Minibinder variants against a PIN domain-containing protein

The target is a PIN domain-containing protein from Bacteroidota.

Target sequence: MKIDFIADTNFLIYVHEGNELIAPFLEYNFGISFISEVELLGFKNISKSQESKLKELIKDCFLIEWNSKIKEKTIDLRKRYSIKLPDAIIAATSLVYGLPLVTADKGFSKIEELDLILFEI

Starting binder sequence: MSIDEQIFELRQRLKELKALRIYRVFLDKKMAAGLSLDEAMAAFKELEFEIAAVSEEIARLERERAQ

Predicted structure:
């Protein structure tokens, strides 16, 4: 399967909620970092119904696990930019795979080498 | 035009296209120009198709240069 984009956690929430502006993205295949799975499913007070729906959404994505290339890139990004660890892992995943990152978070713009699609609404 | 010059020009074009990837700004600009939301969203898909095509042509030229 060909992965077209990497998604961050917040973009997946818009997909889950059925935001009308996601329509152009629905035909594409998304990769997600393991850290986005942790953030989505590790949410305090998540209901069993919410958890089940989020698991189905994650299953439709290509889940990208931690590996040494992502680790090395995450370390590099953390040395060069003031970014939180989950964001650094997501950005590193995008860079290692050479795929655009779709995100609602403008904070990723400071990372010059990112191939970024800002889903700012 | 040399392969190096072609790659340089395509990389400049790619940079210009990628600058349009702020989704809210892109949609607002298209709708201000008279497009419906659906038409603006379709135009964004066309932008992504063009970015992919330019990227692929760069990759093709880079392989040719490496030979």

Every structure and effect on binding described here comes from computation rather than experiment.

The first variant carries Y23K, L27V and F49L, and its predicted binding is weaker than that of the starting design, which remains the baseline. Binder Tyr23, in helix 2, lies against target Leu21, Phe25 and Phe119 and hydrogen-bonds to the backbone of Leu21, while binder Leu27 and Phe49 only graze the target. The variant cannot be placed reliably, but trading an aromatic ring for a charge in a hydrophobic patch is a likely cost.

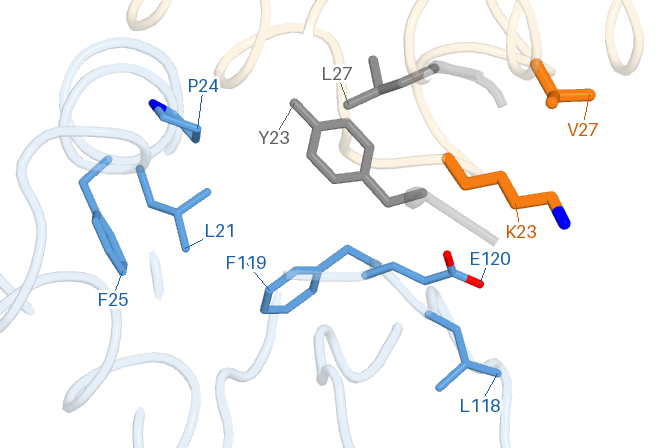
Y23K and L27V near target Leu21, Phe25 and Phe119, with old side chains in gray, new ones in orange and target residues in blue. Throughout, dashed lines are the polar contacts of just the one model drawn; the text goes by what most predictions agree on, which may be fewer bonds.

Combining I22R, Y23P and E48A lowers predicted affinity. Binder Ile22, in a loop, and Glu48, in helix 3, have little contact to lose. Tyr23, however, also pairs its backbone with that of target Leu118, and proline offers neither an aromatic ring nor an amide hydrogen. That may be why no dependable complex emerges.

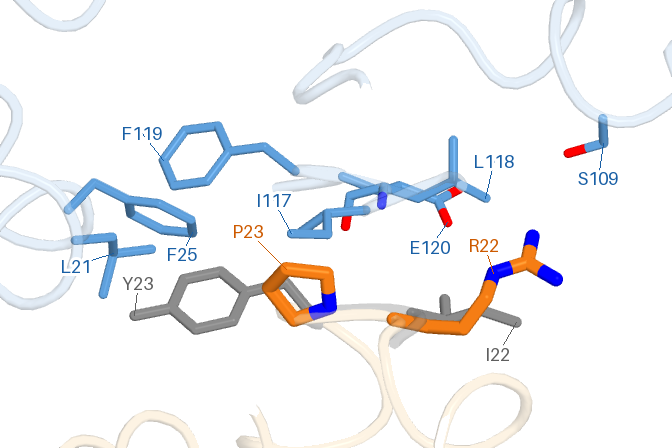
Y23P and I22R overlaid on the baseline pose, near target Leu21, Phe25 and Leu118.

With Y23V, R24H and L37F, the modelled interaction gets weaker. In the baseline, binder Arg24 rests on target Glu120 and Ile121, and binder Leu37 meets target Leu21. The new arrangement is uncertain. Valine is probably too short to span the patch that tyrosine covers, though the other mutations may contribute.

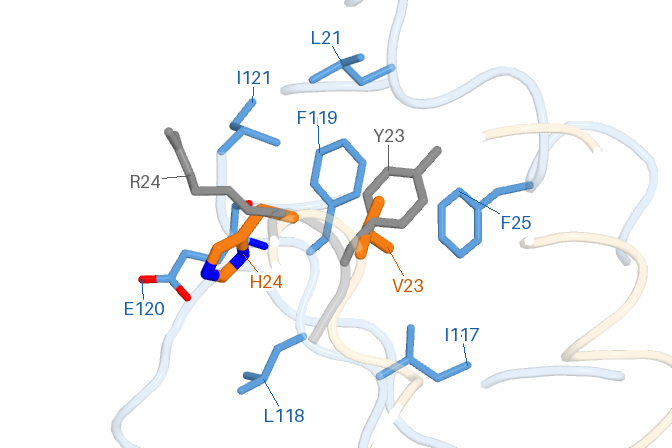
Y23V and R24H overlaid on the baseline pose, near target Phe25, Glu120 and Ile121.

The set R21M, L37F and F44Y is expected to hurt. Binder Arg21, in helix 1, forms a salt bridge with target Asp115, and binder Phe44, in helix 3, sits against target Phe25 and Ile117. Methionine cannot keep the bridge, and tyrosine would bring a hydroxyl to a nonpolar surface. Without a trustworthy model of the complex, neither can be singled out.

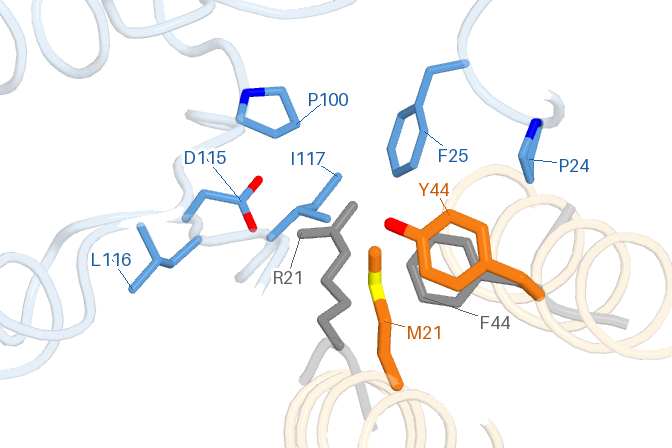
R21M and F44Y overlaid on the baseline pose, near target Phe25, Asp115 and Ile117.

L37P with M41A is predicted to be harmful. Both binder positions lie in helix 3 and cover target Leu21, with Met41 also reaching target Pro24. Proline tends to disrupt a helix and alanine removes most of a side chain, so this edge of the interface plausibly loses its packing. The variant's placement is unresolved.

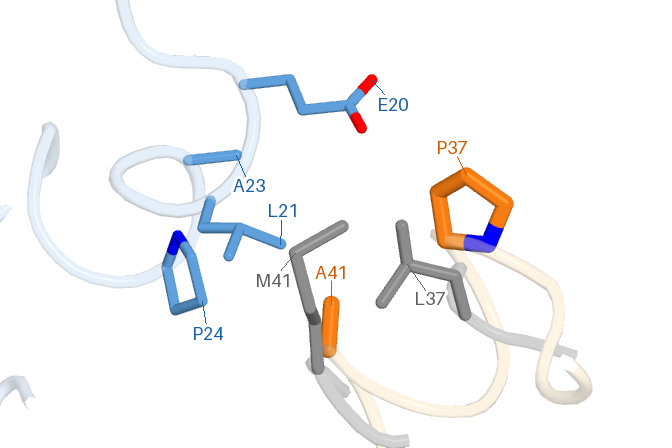
M41A and L37P overlaid on the baseline pose, near target Leu21 and Pro24.

For M41W and F44Q, predicted affinity is lower. Tryptophan puts a rigid, bulky ring where flexible methionine fits against target Leu21 and Pro24, and glutamine replaces the ring on target Phe25 and Ile117 with a polar amide. Either could spoil the fit, but there is no reliable structure to show which.

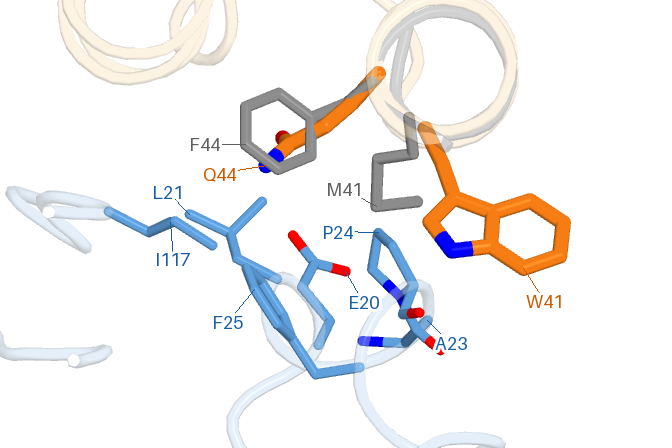
M41W and F44Q overlaid on the baseline pose, near target Leu21, Pro24, Phe25 and Ile117.

With R21A, R24P and E48M, predicted binding is much stronger, and this variant becomes the baseline. Where binder Glu48 only brushes the surface, Met48 settles against target Phe5, Phe25, Tyr28 and Ile117. Binder Ala21 gives up the salt bridge to target Asp115 but keeps the contact with Ile117 and the backbone hydrogen bond to Leu118. Binder Pro24 still rests on target Glu120 and Ile121, without the backbone bond to Glu120. Elsewhere, binder Leu14, Lys18 and Ile22 gain contacts with target Asp115, Leu114 and Leu118, respectively. Replacing a carboxylate with a nonpolar side chain at a hydrophobic patch is the most plausible source of the gain, although it is not tested alone.

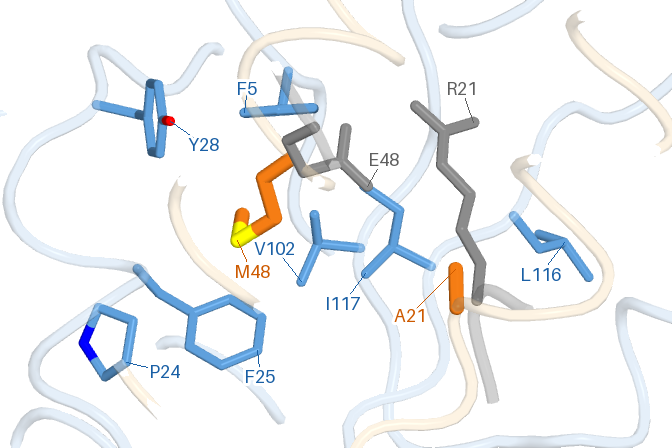
R21A and E48M near target Phe5, Phe25, Tyr28 and Ile117.

P24R, M48L and F49D together raise predicted affinity, and all three are carried forward. Binder Arg24 restores the backbone hydrogen bond with target Glu120. Binder Leu48 covers the same patch as methionine and adds target Pro24. Next to it in helix 3, Asp49 keeps the backbone hydrogen bond that Phe49 makes to target Tyr28 and adds one from its side chain. A carboxylate is a good partner for a tyrosine hydroxyl, but any of these new contacts could account for the improvement.

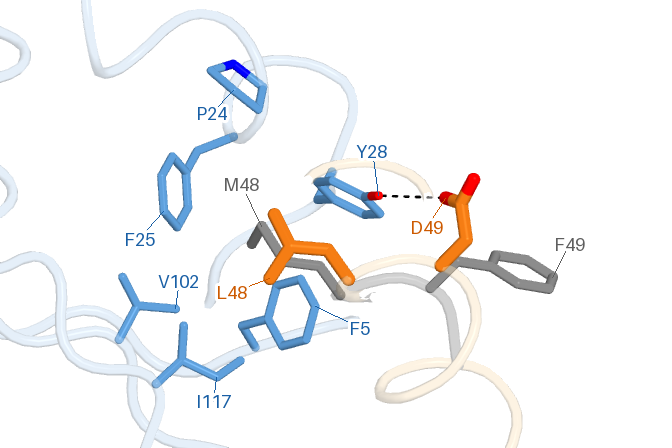
M48L and F49D near target Phe5, Pro24, Phe25 and Tyr28.

A21W, I51A and A52H make the modelled interaction much weaker. Binder Trp21 still touches target Ile117 but loses the backbone bond to Leu118, and trimming binder Ile51 removes its packing against target Pro100 and Ile117. Binder His52 contacts target Asp4 and Tyr28, whereas alanine sits on Phe5. Binder Glu56 also ends up near the like charge of target Asp4, binder Arg11 loses a salt bridge to target Asp115, and binder Tyr23 loses some packing. A new hydrogen bond from His52 to Asp4 apparently cannot offset all this.

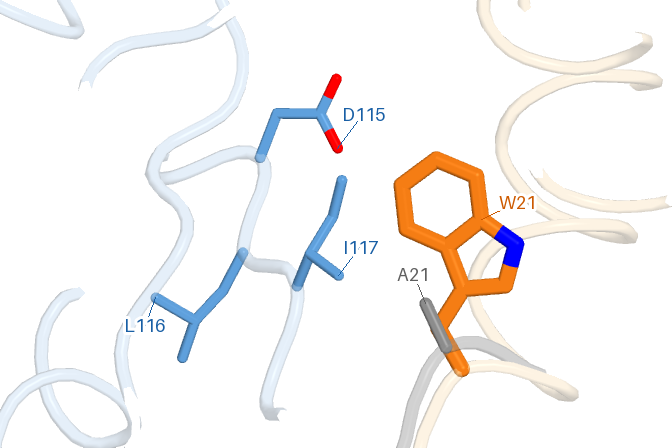
A21W near target Asp115, Leu116 and Ile117.

R11Y, A21M and A52W are predicted to be very harmful as a group. Tyrosine cannot keep the salt bridge from binder Arg11, in helix 1, to target Asp115. Binder Ala21 and Ala52 already touch target Ile117 and Phe5, respectively, and position 52 may have no room for tryptophan. That crowding is an inference, since the variant has no clear placement.

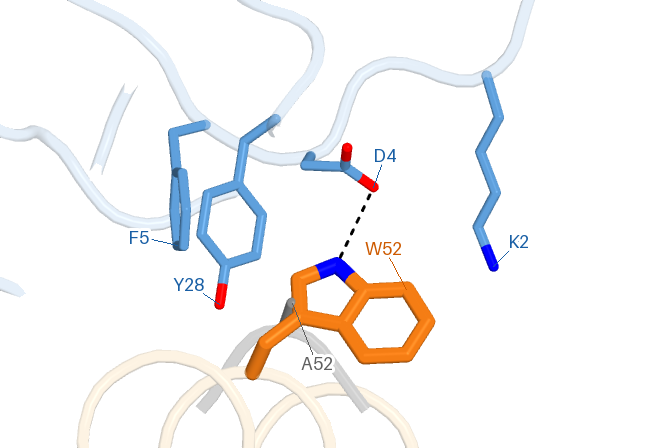
A52W near target Lys2, Asp4, Phe5 and Tyr28.

After Y23W, D49M and E56Q, predicted binding is far weaker. Binder Tyr23 in this baseline touches target Leu21, Pro24, Phe25, Phe119 and Ile121. Tryptophan is aromatic too, but it is larger and lacks the hydroxyl. Methionine gives up the side-chain hydrogen bond from binder Asp49 to target Tyr28, and glutamine cannot keep the salt bridge from binder Glu56 to target Lys2. The complex is not modelled convincingly, and each change may play a part.

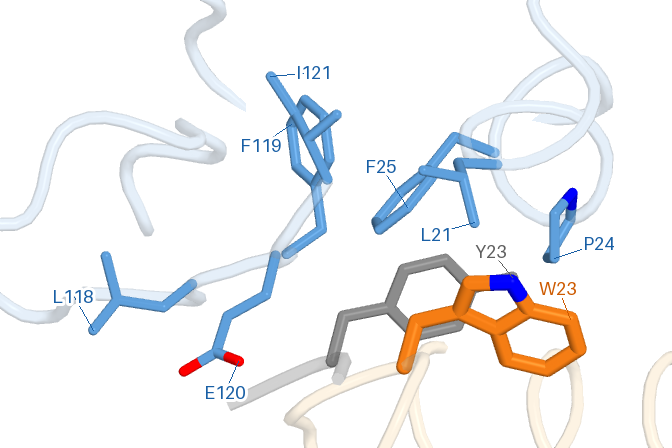
Y23W near target Leu21, Pro24, Phe25 and Phe119.

The variant with E16G, A21R and R24L has much lower predicted affinity. Binder Glu16 makes no lasting target contact, but glycine could destabilize helix 1. Leucine at binder position 24 would remove a positive charge beside target Glu120, while arginine at 21 restores the starting residue near target Ile117. No reliable complex results, and the contacts do not identify the cause.

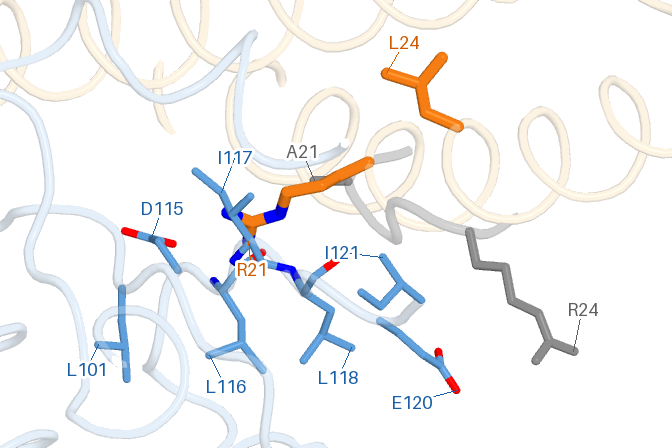
A21R and R24L overlaid on the baseline pose, near target Asp115, Ile117 and Glu120.

Together, A21K, L48M and S55E are expected to hurt considerably. Binder Ser55, in helix 3, lies against target Pro100, where a larger, charged glutamate may fit poorly. Methionine at binder position 48 packs well in an earlier baseline, which makes S55E or A21K the likelier cause, though the variant's own contacts are uncertain.

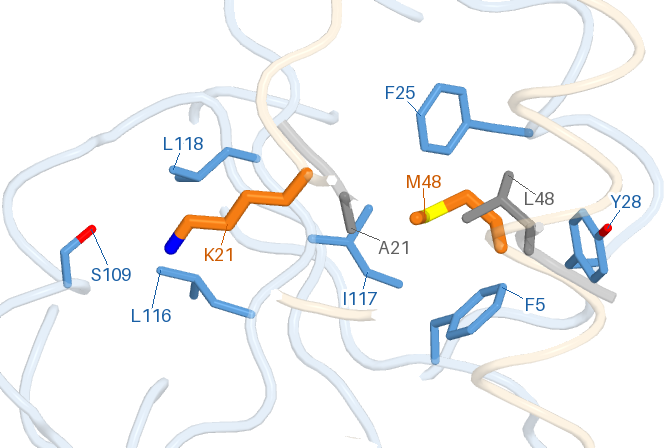
L48M and A21K overlaid on the baseline pose, near target Phe5, Tyr28 and Ile117.

Pairing R11L with D49E sharply weakens predicted binding. Leucine cannot make the salt bridge from binder position 11 to target Asp115. Glutamate retains the charge of binder Asp49, but its extra methylene may misalign the hydrogen bond to target Tyr28. The model is too uncertain to separate these effects.

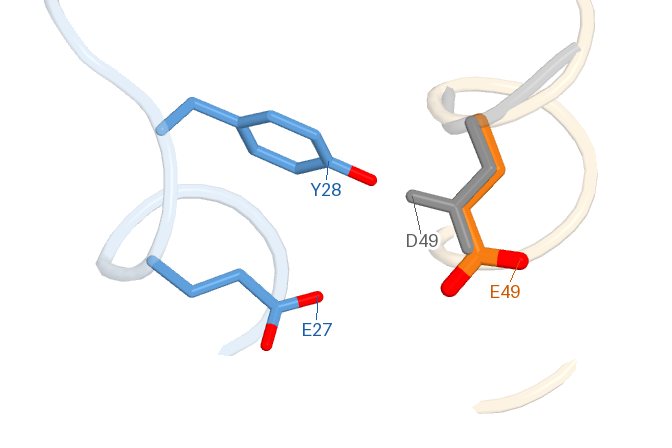
D49E near target Glu27 and Tyr28.

With Y23Q, D38E and K45R, predicted affinity is far lower. Binder Asp38 has no consistent target contact, while binder Lys45 lies along target Pro24, Glu27 and Tyr28 and forms a salt bridge with Glu27. Both substitutions there preserve charge, so loss of the binder's Tyr23 ring is the more obvious suspect, although no dependable structure confirms it.

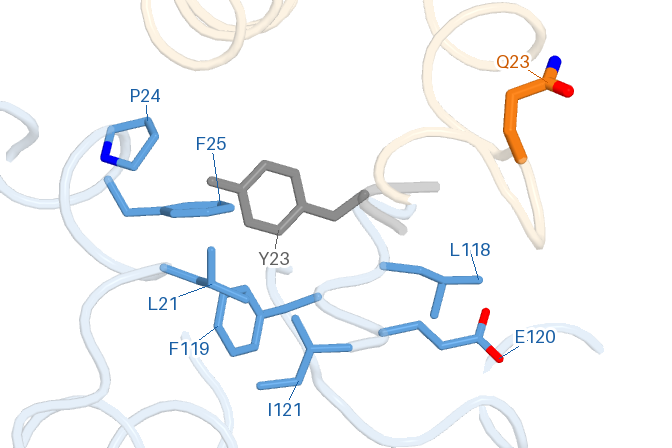
Y23Q overlaid on the baseline pose, near target Leu21, Phe25 and Phe119.

A21R with R24P makes the modelled interaction stronger, and the pair enters the baseline. Binder Arg21 keeps alanine's contacts with target Ile117 and Leu118, and adds a salt bridge to Asp115 and a hydrogen bond to the backbone of Leu116. Binder Pro24 retains the packing on target Glu120 and Ile121 but loses the backbone bond. Elsewhere, binder Met41 gains target Ala23, while binder Arg11, Tyr23 and Leu48 lose their links to target Asp115, Ile121 and Pro24, respectively. Arginine's polar contacts may outweigh those losses, and proline may steady the start of helix 2. Since A21R fares badly alongside E16G and R24L, any benefit seems to depend on the accompanying changes.

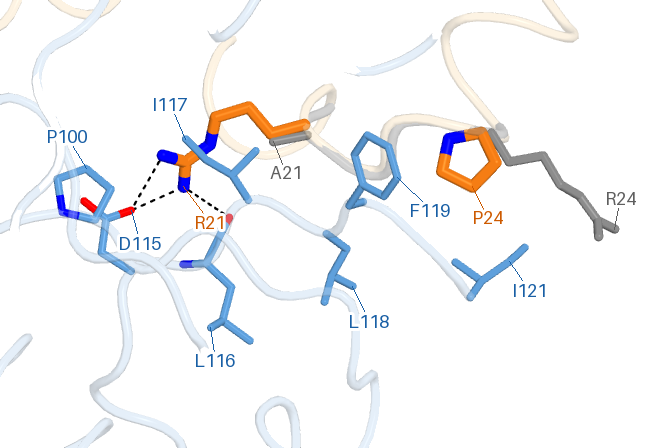
A21R and R24P near target Asp115, Leu116, Ile117 and Ile121.

M41A, K45R and L48M lead to much weaker predicted binding, so the baseline stays. Alanine is unlikely to match the reach of binder Met41 across target Leu21, Ala23 and Pro24. The other mutations preserve chemistry but alter shape, at binder Lys45 beside target Glu27 and at binder Leu48 against target Phe5 and Tyr28. The variant cannot be positioned with confidence, and although M41A and K45R each appear in another weaker variant, neither is isolated.

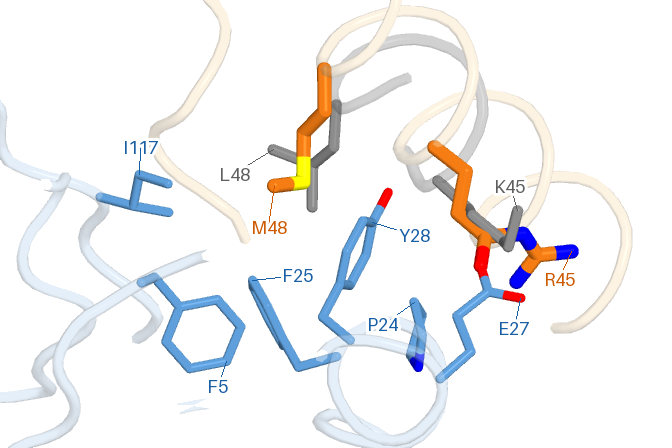
K45R and L48M near target Phe5, Glu27 and Tyr28.

The best design overall is the baseline reached with A21R and R24P. It differs from the start by R24P, E48L and F49D, its predicted affinity is much higher, and its interface is modelled with confidence.

Final binder sequence: MSIDEQIFELRQRLKELKALRIYPVFLDKKMAAGLSLDEAMAAFKELLDEIAAVSEEIARLERERAQ

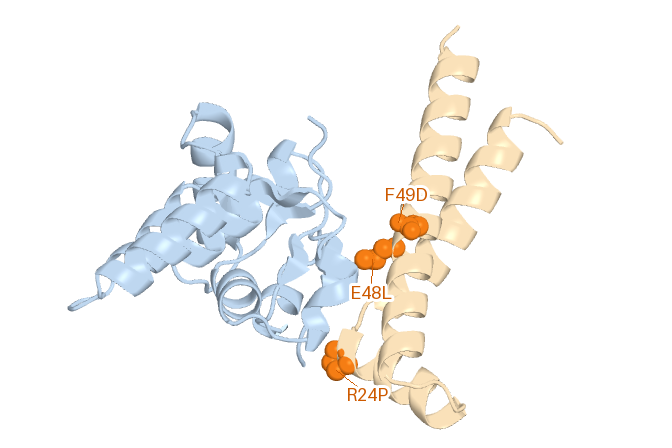
The final complex, with the target in pale blue, the binder in pale orange and the side chains changed by R24P, E48L and F49D as orange spheres.

The predictions favor a binder that covers the target's hydrophobic surface with well-fitted nonpolar side chains. Binder Tyr23 lies on target Leu21, Pro24, Phe25 and Phe119, and every variant replacing it fares worse, though always with other mutations present. From helix 3, binder Leu37 and Met41 cover the area around target Leu21, and binder Phe44 covers target Phe25 and Ile117. Binder position 48 appears to need a hydrophobic residue such as leucine or methionine, facing target Phe5 and Tyr28.

Around that core, the predictions favor backbone hydrogen bonds from binder positions 21 and 23 to target Leu118, along with matched polar groups: binder Lys18 and Arg21 at target Asp115, binder Lys45 at target Glu27, and binder Asp49 at target Tyr28. Alanine can also serve at binder position 21, and either proline or arginine at 24. As far as combined mutations can show, the binder changes to avoid are polar or charged replacements at 23, 44 and 48, shortening Met41 or Ile51, large rings at 21 or 52, and helix-disrupting residues at 16 or 37.